A binder for shikimate kinase from Bacteroidales faces a chemically mixed site, where phenylalanine and leucine side chains lie among glutamates, arginines and lysines. It must cover the nonpolar patches without stripping water from charged groups and leaving them unpaired. Here a nanobody (VHH) was varied against that site, each mutant being made from the running best and compared with it. All structures were predicted, and every effect on binding was computed from them rather than measured.

Target sequence: MKIFLVGYMLCGKSTIGRKLAKKLGYDFSDTDKMIENKYHLSVEKIFEQYGEQTFRILEKEILKEIKSLDNIVIATGGGLPCFGNNMNALKQMGRTIYLKMSPKSIIARHKISKRPRPLLKGKDDEQLLDFVTKSLEEREFFYQQADIIIRSESIDIAEIIAKI

Starting nanobody: EVQLVESGGGLVQAGGSLRLSCAASGSISGSFSMRWYRQAPGKQRELVASILYNGNTRYVDSVKGRFTISRDNAENTLYLQMNSLKPEDTAVYYCWDLPASDYGRDYWGQGTQVTVSS

In silico complex, binder last:
């Protein structure tokens, strides 16, 4: 079985994904890391050199490679479910889990992050709240299509396993 | 890097129409969300309309039924058709572009003035 984690940046997809994979005896992968490994460039450099349209194409290519995998938990990049027919493709390949987190919790994680996200840099507290709230509202339409929706602020791996 | 340049602003009588254009220097087909914002003198910048890559649109209540946002990915241009204009629509209108990825950046235009006279 394939399990896909979807959600906004900083919602804990990689952390929760690794814990879930360990509990299930599954492998773990991250779509952004898969892209970086395949093309030998950071996602930041891919955006800088080739732009967003190219990155969306690379995400579709990674989904083709994921088809051949099994018994795996995959953390998806925050934008991957929001483009093309990708959300439907994930649901056809396996189980989809939306890790739902409030804008305030996302901002709190941004402030302590060792790898600050470029979209959130340089914004004061009011700008951050407005930006995250509005962008999450736009993305919510896609994330809510997941098979399972879990509040990620206080997640219990056993709860996730019961709902798979 | 993407540059956004607005045009089509100007002086118009109440009840009139204007069509704003926002030309992008790069492809917008990969953009997740594009928006029009406006800022009246002495007020905070406010969202007017948004359009997602899948065509879904949203409008602030004060412009619903009067304004239409659209995008032309082949021409790399975002539009705002403004009908039945009112004096309270007077503002500088800004184009904005948001990538879907956490690793991109948002881009702002420099704005175009819209003035609606009574």
């Amino acid at each position: 079985m394939k399990i896909f984690l979807v959600g906004y940046m900083l919602c804990g997809k990689s952390t929760i994904g690794r814990k879930l994979a360990k509990k299930l005896g599954y492998d773990f992968s991250d779509t952004d890391k898969m892209i970086e490994n395949k093309y030998h460039l950071s996602v930041e450099k891919i955006f800088e050199q080739y732009g967003e349209q190219t990155f969306r194409i690379l995400e579709k290519e990674i989904l083709k490679e994921i088809k051949s995998l099994d018994n795996i938990v995959i953390a998806t990049g925050g934008g991957l479910p929001c483009f093309g027919n990708n959300m439907n493709a994930l649901k056809q390949m396996g189980r989809t889990i939306y890790l739902k987190m409030s804008p305030k919790s996302i901002i709190a994680r941004h402030k302590i992050s060792k790898r600050p996200r470029p979209l959130l840099k340089g914004k004061d507290d009011e700008q951050l709240l407005d930006f995250v709230t509005k962008s999450l509202e736009e993305r919510e339409f896609f994330y809510q299509q997941a098979d399972i929706i879990i509040r990620s602020e206080s997640i219990d791996i056993a709860e996730i396993i019961a709902k798979i | 890097e993407v540059q956004l340049v607005e045009s089509g602003g100007g002086l118009v009588q109440a009840g009139g129409s204007l069509r704003l254009s926002c030309a992008a220097s790069g492809s917008i087909s990969g953009s997740f969300s594009m928006r029009w914002y406006r800022q009246a003198p002495g007020k905070q910048r406010e969202l007017v309309a948004s359009i997602l890559y899948n065509g879904n649109t949203r409008y602030v209540d004060s412009v619903k039924g009067r304004f239409t946002i659209s995008r032309d990915n082949a021409e790399n241009t975002l539009y705002l058709q403004m009908n039945s204009l009112k004096p309270e629509d007077t503002a500088v209108y800004y184009c904005w572009d948001l990538p879907a990825s956490d690793y991109g950046r948002d881009y702002w235009g420099q704005g175009t003035q819209v003035t609606v006279s009574s």

Residues are numbered sequentially along each chain, not by an antibody scheme.

## S29V

S29V weakened the modelled interaction. Ser29, in the binder's CDR1, had hydrogen-bonded to target Gln53, and the mutant could not be placed reliably. Valine has no hydroxyl, so the loss of that bond was a plausible cause.

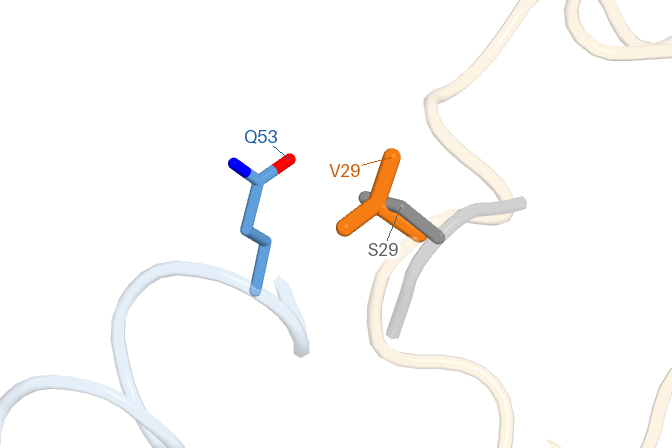
S29V beside target Gln53, with the old side chain gray, the new one orange and target residues blue. In every panel, a dashed line is a polar contact in that particular model; the text follows the consensus of the predictions, so the two can differ.

## S33R/Y53G/N56S

With S33R/Y53G/N56S, computed binding went down. In the binder, Ser33 of CDR1 had hydrogen-bonded to target Glu138, while Tyr53 of CDR2 had bonded to the backbone of target Cys82 and Gly84 and lain against Phe83 and Phe142. Binder Asn56 had only grazed the target. No dependable complex emerged, and either crowding by arginine or the loss of the ring could have been responsible.

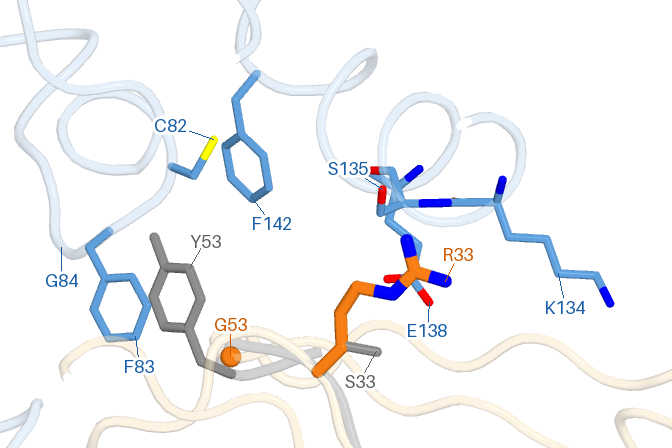
Y53G and S33R overlaid on the earlier pose, near target Cys82, Phe83, Glu138 and Phe142.

## L52Y/Y103K

L52Y/Y103K also lowered computed binding. Binder Leu52 had rested on target Glu138, and Tyr103 of CDR3 had covered target Val43, Glu44 and Phe47 while hydrogen-bonding to Asp32. The mutant's position was uncertain. Lysine may have suited this partly nonpolar patch poorly, or tyrosine may have been too large at position 52.

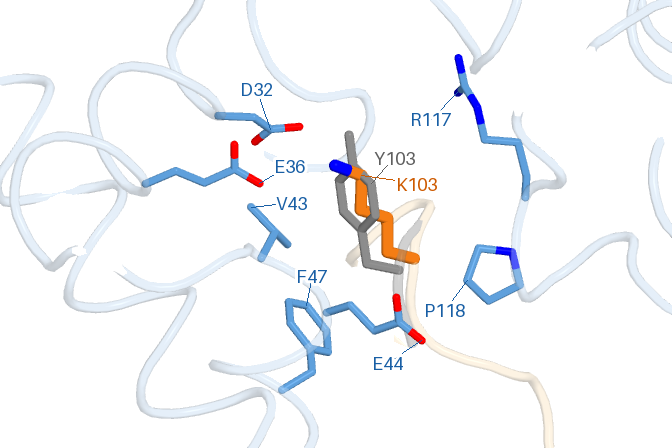
Y103K near target Asp32, Val43, Glu44 and Phe47.

## S50I

The modelled interaction became weaker with S50I. Ser50, in the binder's CDR2, had made only marginal contact with target Glu138, yet no credible pose remained. The contacts did not explain this, although a branched hydrocarbon may have been awkward beside the carboxylate.

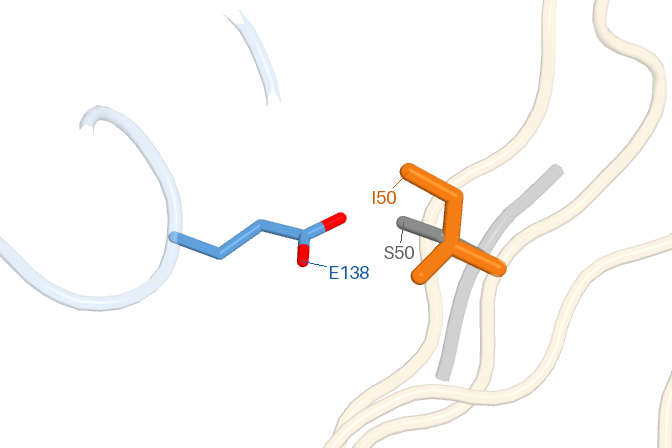
S50I beside target Glu138.

## G30V/S50Y/L52Y

Computed binding fell for G30V/S50Y/L52Y. Binder Gly30 had skimmed target Glu52, Gln53 and Phe83, and the other two positions faced target Glu138. All three side chains grew, so crowding might explain why the complex could not be modelled convincingly.

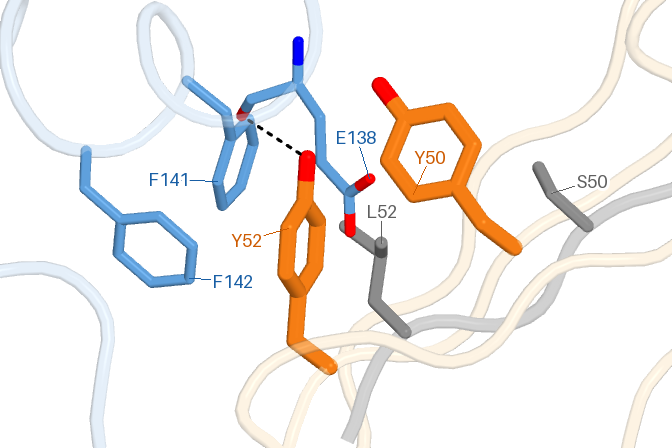
L52Y and S50Y near target Glu138, Phe141 and Phe142.

## S50T/D102E

S50T/D102E gave a weaker modelled interaction. Asp102 of the binder's CDR3 had touched target Met9 and formed salt bridges with Arg117 and Arg139. Both mutations were conservative, but the binding geometry became uncertain. As in the preceding two mutants, binder Ser50 had been enlarged, though its share of the loss was not isolated.

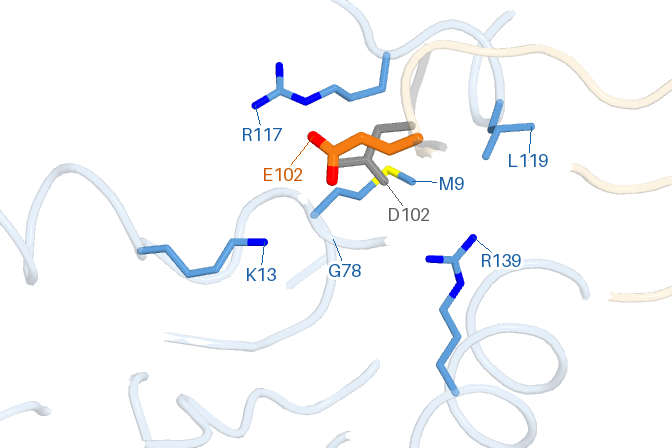
D102E near target Met9, Arg117 and Arg139.

## S31E/Y53V/N56R

S31E/Y53V/N56R reduced computed binding. Valine could not reproduce the hydrogen bonds from binder Tyr53 to the target backbone, and glutamate brought negative charge to a CDR1 position bordering target Glu52. Binder Asn56 had been peripheral, near target Phe141. Without a trustworthy structure, these effects could not be separated.

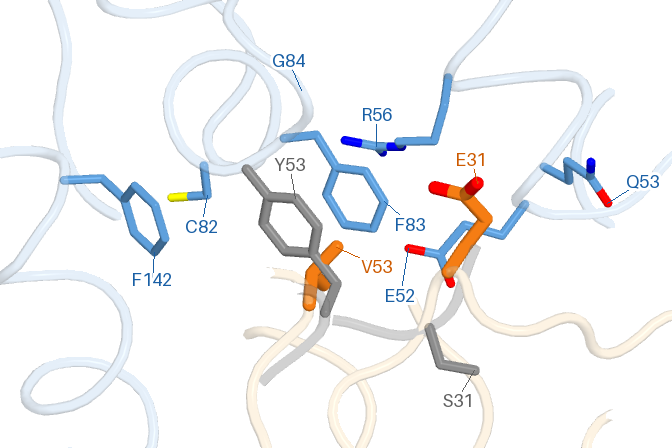
Y53V and S31E overlaid on the earlier pose, near target Glu52, Cys82, Phe83 and Phe142.

## G30A/R35N/G104S

For G30A/R35N/G104S, computed binding dropped. Both binder glycines had scarcely met the target, whereas Arg35 of CDR1 had formed a salt bridge with target Glu138, which neutral asparagine could not replace. The model settled on no clear arrangement. The missing charge was an obvious suspect, but the glycines may also have mattered for loop shape.

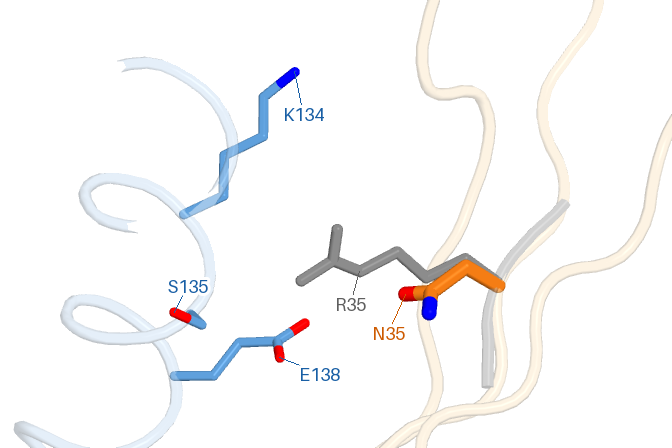
R35N overlaid on the earlier pose, near target Lys134, Ser135 and Glu138.

## N54W/Y103V

N54W/Y103V made the modelled interaction weaker. Asn54 of the binder's CDR2 had lain at the fringe of target Phe141 and Phe142, and binder Tyr103 had covered the patch around target Val43. One side chain grew considerably and the other shrank, and no reliable complex was available to show which mattered.

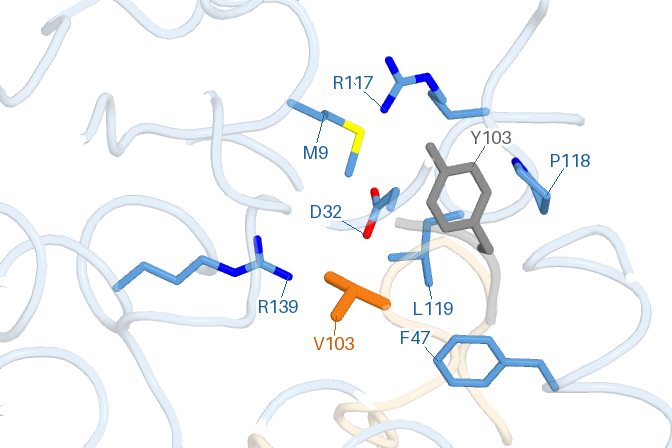
Y103V overlaid on the earlier pose, near target Asp32, Phe47 and Arg117.

## Y103V

Y103V alone strengthened the modelled interaction and became the running best. Binder Val103 kept contact with target Val43 and Phe47 but gave up the tyrosine's hydrogen bond to Asp32. Elsewhere, binder Tyr53 lost its packing against target Gly84. A compact nonpolar group apparently suited the Val43 patch better than a long phenol. The result also implicated N54W in the previous loss, at least alongside Val103.

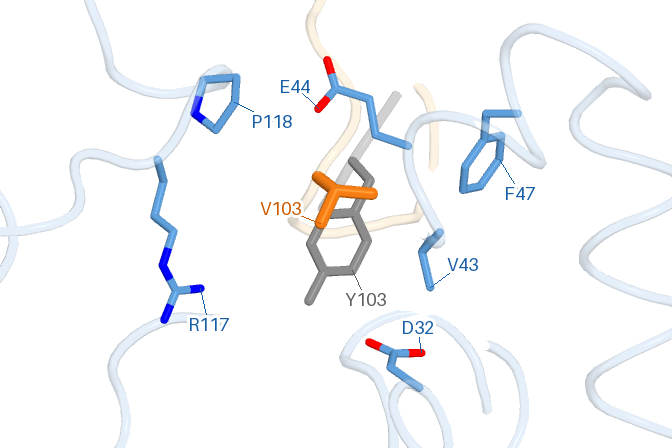
Y103V near target Asp32, Val43, Glu44 and Phe47.

## Y53N/L98G

Computed binding rose with Y53N/L98G, and both mutations were carried forward. Binder Asn53 hydrogen-bonded to the backbone of target Cys82, where tyrosine in the running best had leaned on Phe83. Unlike the glycine and valine tried earlier, its amide could supply such a bond.

In CDR3, Gly98 gave up leucine's contact with target Phe131. Binder Pro99 gained contact with target Leu119 and a backbone hydrogen bond to Arg139, and binder Ala100 reached target Gly79, suggesting that the loop had resettled. The gain came despite the loss of bonds from binder Gln44 to target Glu126 and from binder Asp106 to target Lys123. Neither mutation could be credited alone.

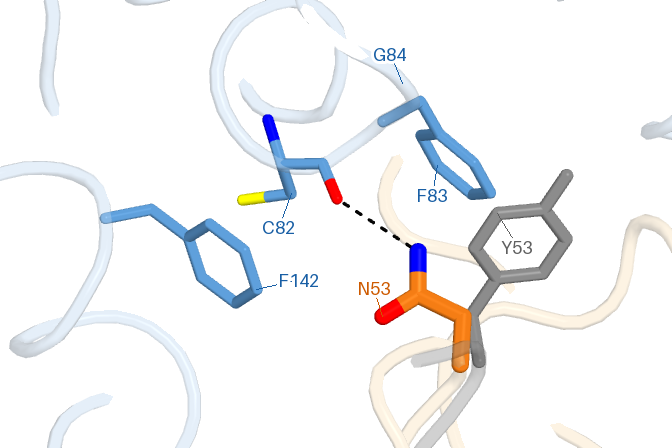
Y53N near target Cys82, Phe83, Gly84 and Phe142.

## N53Y/A100L/V103Y

N53Y/A100L/V103Y sent computed binding down. The restored binder Tyr53 bonded to the backbone of target Cys82 and Gly84, while Tyr103 touched target Val43 and Glu44 but lost valine's contact with Phe47. Binder Leu100 added packing against target Arg56 and Cys82, and the Asp106 bridge to target Lys123 returned. However, binder Asp102 lost its salt bridge to target Arg117, and Pro99 its bond to target Arg139. The extra bulk may have displaced CDR3 from these arginines.

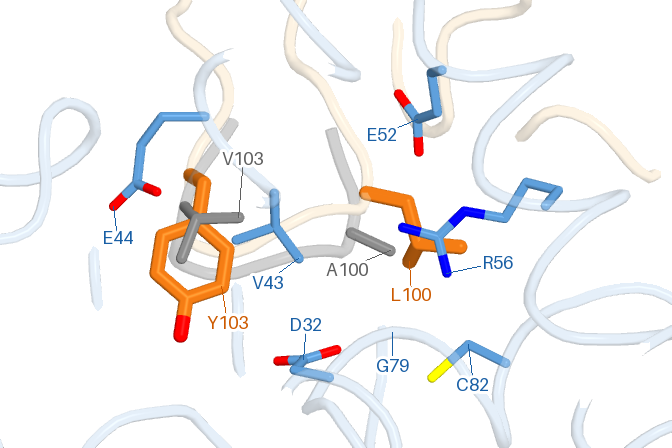
A100L and V103Y near target Val43, Glu44, Arg56 and Cys82.

## S27T/S31D

The modelled interaction was much weaker with S27T/S31D. Ser27 of the binder's CDR1 had hydrogen-bonded to target Gln53, and threonine could in principle have done likewise. Aspartate, like the earlier glutamate at position 31, put an acid near target Glu52. Repulsion was therefore plausible, but the pose was too uncertain to confirm it.

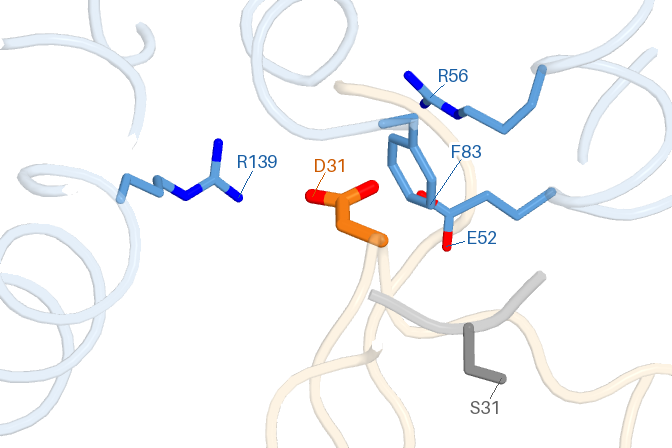
S31D overlaid on the earlier pose, near target Glu52, Arg56 and Phe83.

## G104V

G104V left computed binding essentially unchanged and was not retained. Binder Val104 lay against target Phe47, which glycine had only brushed. Binder Pro99 moved onto the same ring, and binder Phe32 and Gln44 gained hydrogen bonds to target Glu52 and Glu126, respectively. These gains seemed to be offset as Pro99 left target Leu119 and Arg139, and Ala100 left target Gly79.

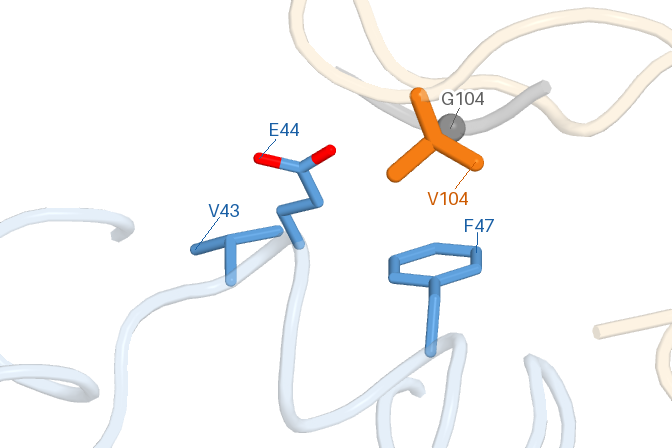
G104V near target Val43, Glu44 and Phe47.

## S29I/S33T/S101A

Computed binding fell sharply for S29I/S33T/S101A. The three binder serines had engaged target Gln53, Glu138 and Phe47, respectively, the first two through hydrogen bonds. No well-defined complex was predicted. Isoleucine, like valine before it, removed the hydroxyl at position 29, although the other mutations may have contributed.

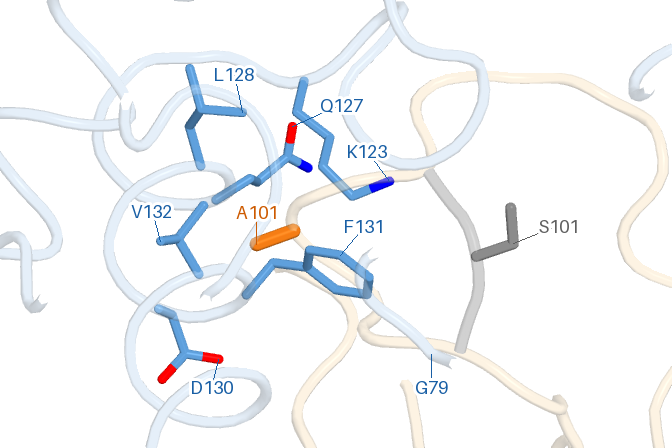
S101A overlaid on the earlier pose, with target Gly79, Lys123 and Phe131.

## D102E/G104V/D106E

With D102E/G104V/D106E the modelled interaction grew stronger, giving a new running best. Binder Glu102 kept contact with target Met9 and the salt bridge to Arg117, but no longer sat close to the like charge of target Asp32. Binder Glu106 stayed on target Leu119 and added a salt bridge to Lys123. Val104 again met target Phe47, with the same shift of Pro99, and binder Ala100 gained a backbone hydrogen bond to target Arg56.

Since G104V alone had made little difference, the longer acids probably helped, separately or in concert with it, by placing their charges better. D102E was evidently tolerated here, which cast further suspicion on its earlier partner, S50T.

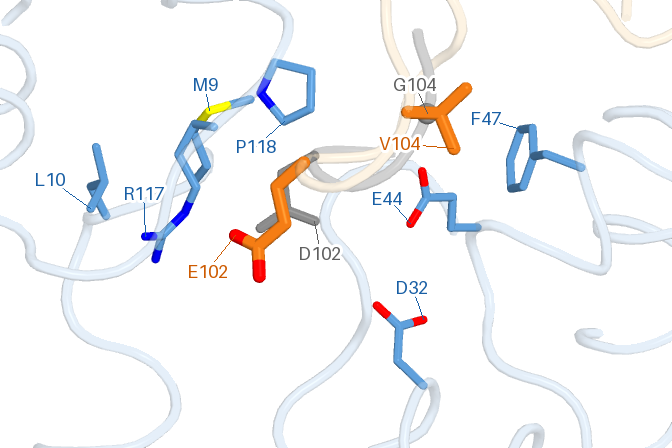
D102E and G104V near target Met9, Asp32, Phe47 and Arg117.

## V104I/E106H

V104I/E106H greatly weakened the modelled interaction. Binder Ile104 kept target Phe47 and extended to Glu44. Binder His106 touched target Leu119 and Phe131 but made no salt bridge to Lys123, and binder Trp96 lost its own contact with Phe131. A largely neutral histidine may thus have both removed an ion pair and displaced the tryptophan, though isoleucine's role was not isolated.

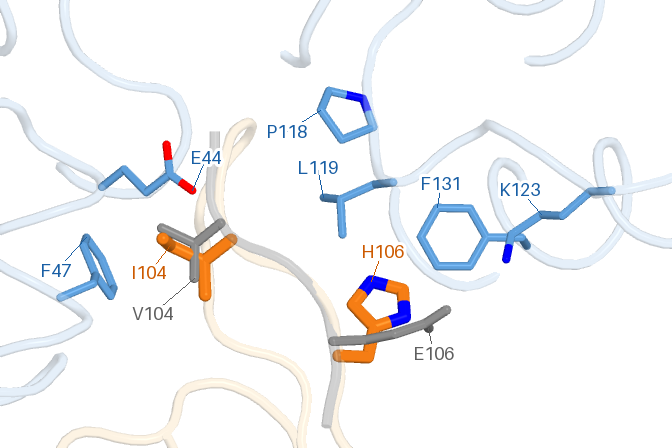
V104I and E106H near target Glu44, Phe47, Lys123 and Phe131.

## F32Y/R35K/R105V

F32Y/R35K/R105V caused a large fall in computed binding. Phe32 of the binder's CDR1 had nestled among target Cys82, Phe83, Glu138, Arg139 and Phe142, where an added hydroxyl might not fit. Lysine kept the charge of binder Arg35 but lacked its reach and paired hydrogen-bond donors for target Glu138. Binder Arg105 had hardly contacted the target. The mutant had no convincing placement, so the cause remained open.

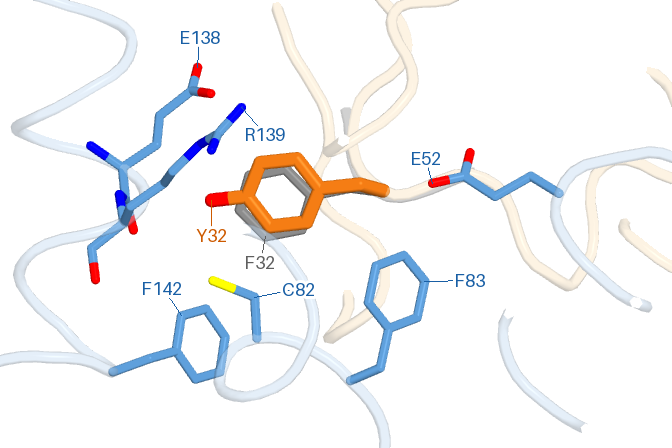
F32Y near target Cys82, Phe83, Glu138, Arg139 and Phe142.

## What the predictions favored

The best design overall carried Y53N/L98G/D102E/Y103V/G104V/D106E. Its computed binding was far stronger than that of the starting nanobody, although the predicted interface was only moderately certain.

Final nanobody: EVQLVESGGGLVQAGGSLRLSCAASGSISGSFSMRWYRQAPGKQRELVASILNNGNTRYVDSVKGRFTISRDNAENTLYLQMNSLKPEDTAVYYCWDGPASEVVREYWGQGTQVTVSS

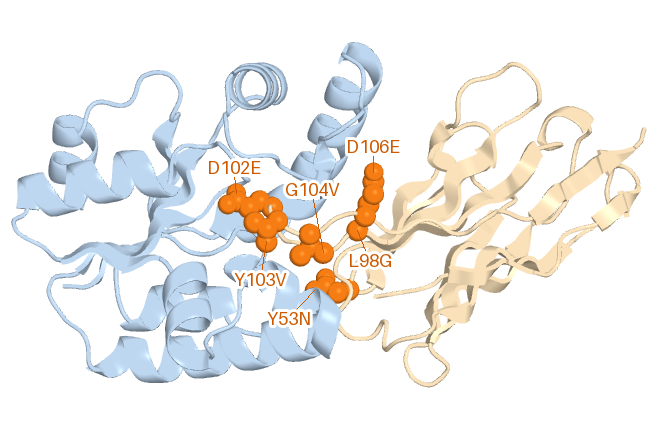
The final complex, with the target pale blue, the binder pale orange and the side chains that differ from the start as orange spheres.

In CDR3, the predictions favored compact nonpolar side chains facing target Val43 and Phe47, most clearly valine at binder position 103, with valine also accommodated at 104. They favored glutamates at 102 and 106 to pair with target Arg117 and Lys123, and a small alanine at 100, whose backbone bonded to target Glu52 and Arg56. Glycine at 98 was favored together with asparagine at 53 in CDR2, which bonded to the backbone of target Cys82.

The remaining interface was best left intact: binder Phe32 against target Phe83 and Phe142, Trp96 on target Phe131, serine hydroxyls for target Gln53, and Ser33 and Arg35 for target Glu138. The clearest changes to avoid were a nonpolar replacement for binder Ser29 and a larger residue at 50. On evidence from combined mutations only, the predictions also disfavored acids at 31, bulky rings at 52 or 54, and loss of the negative charge at 106.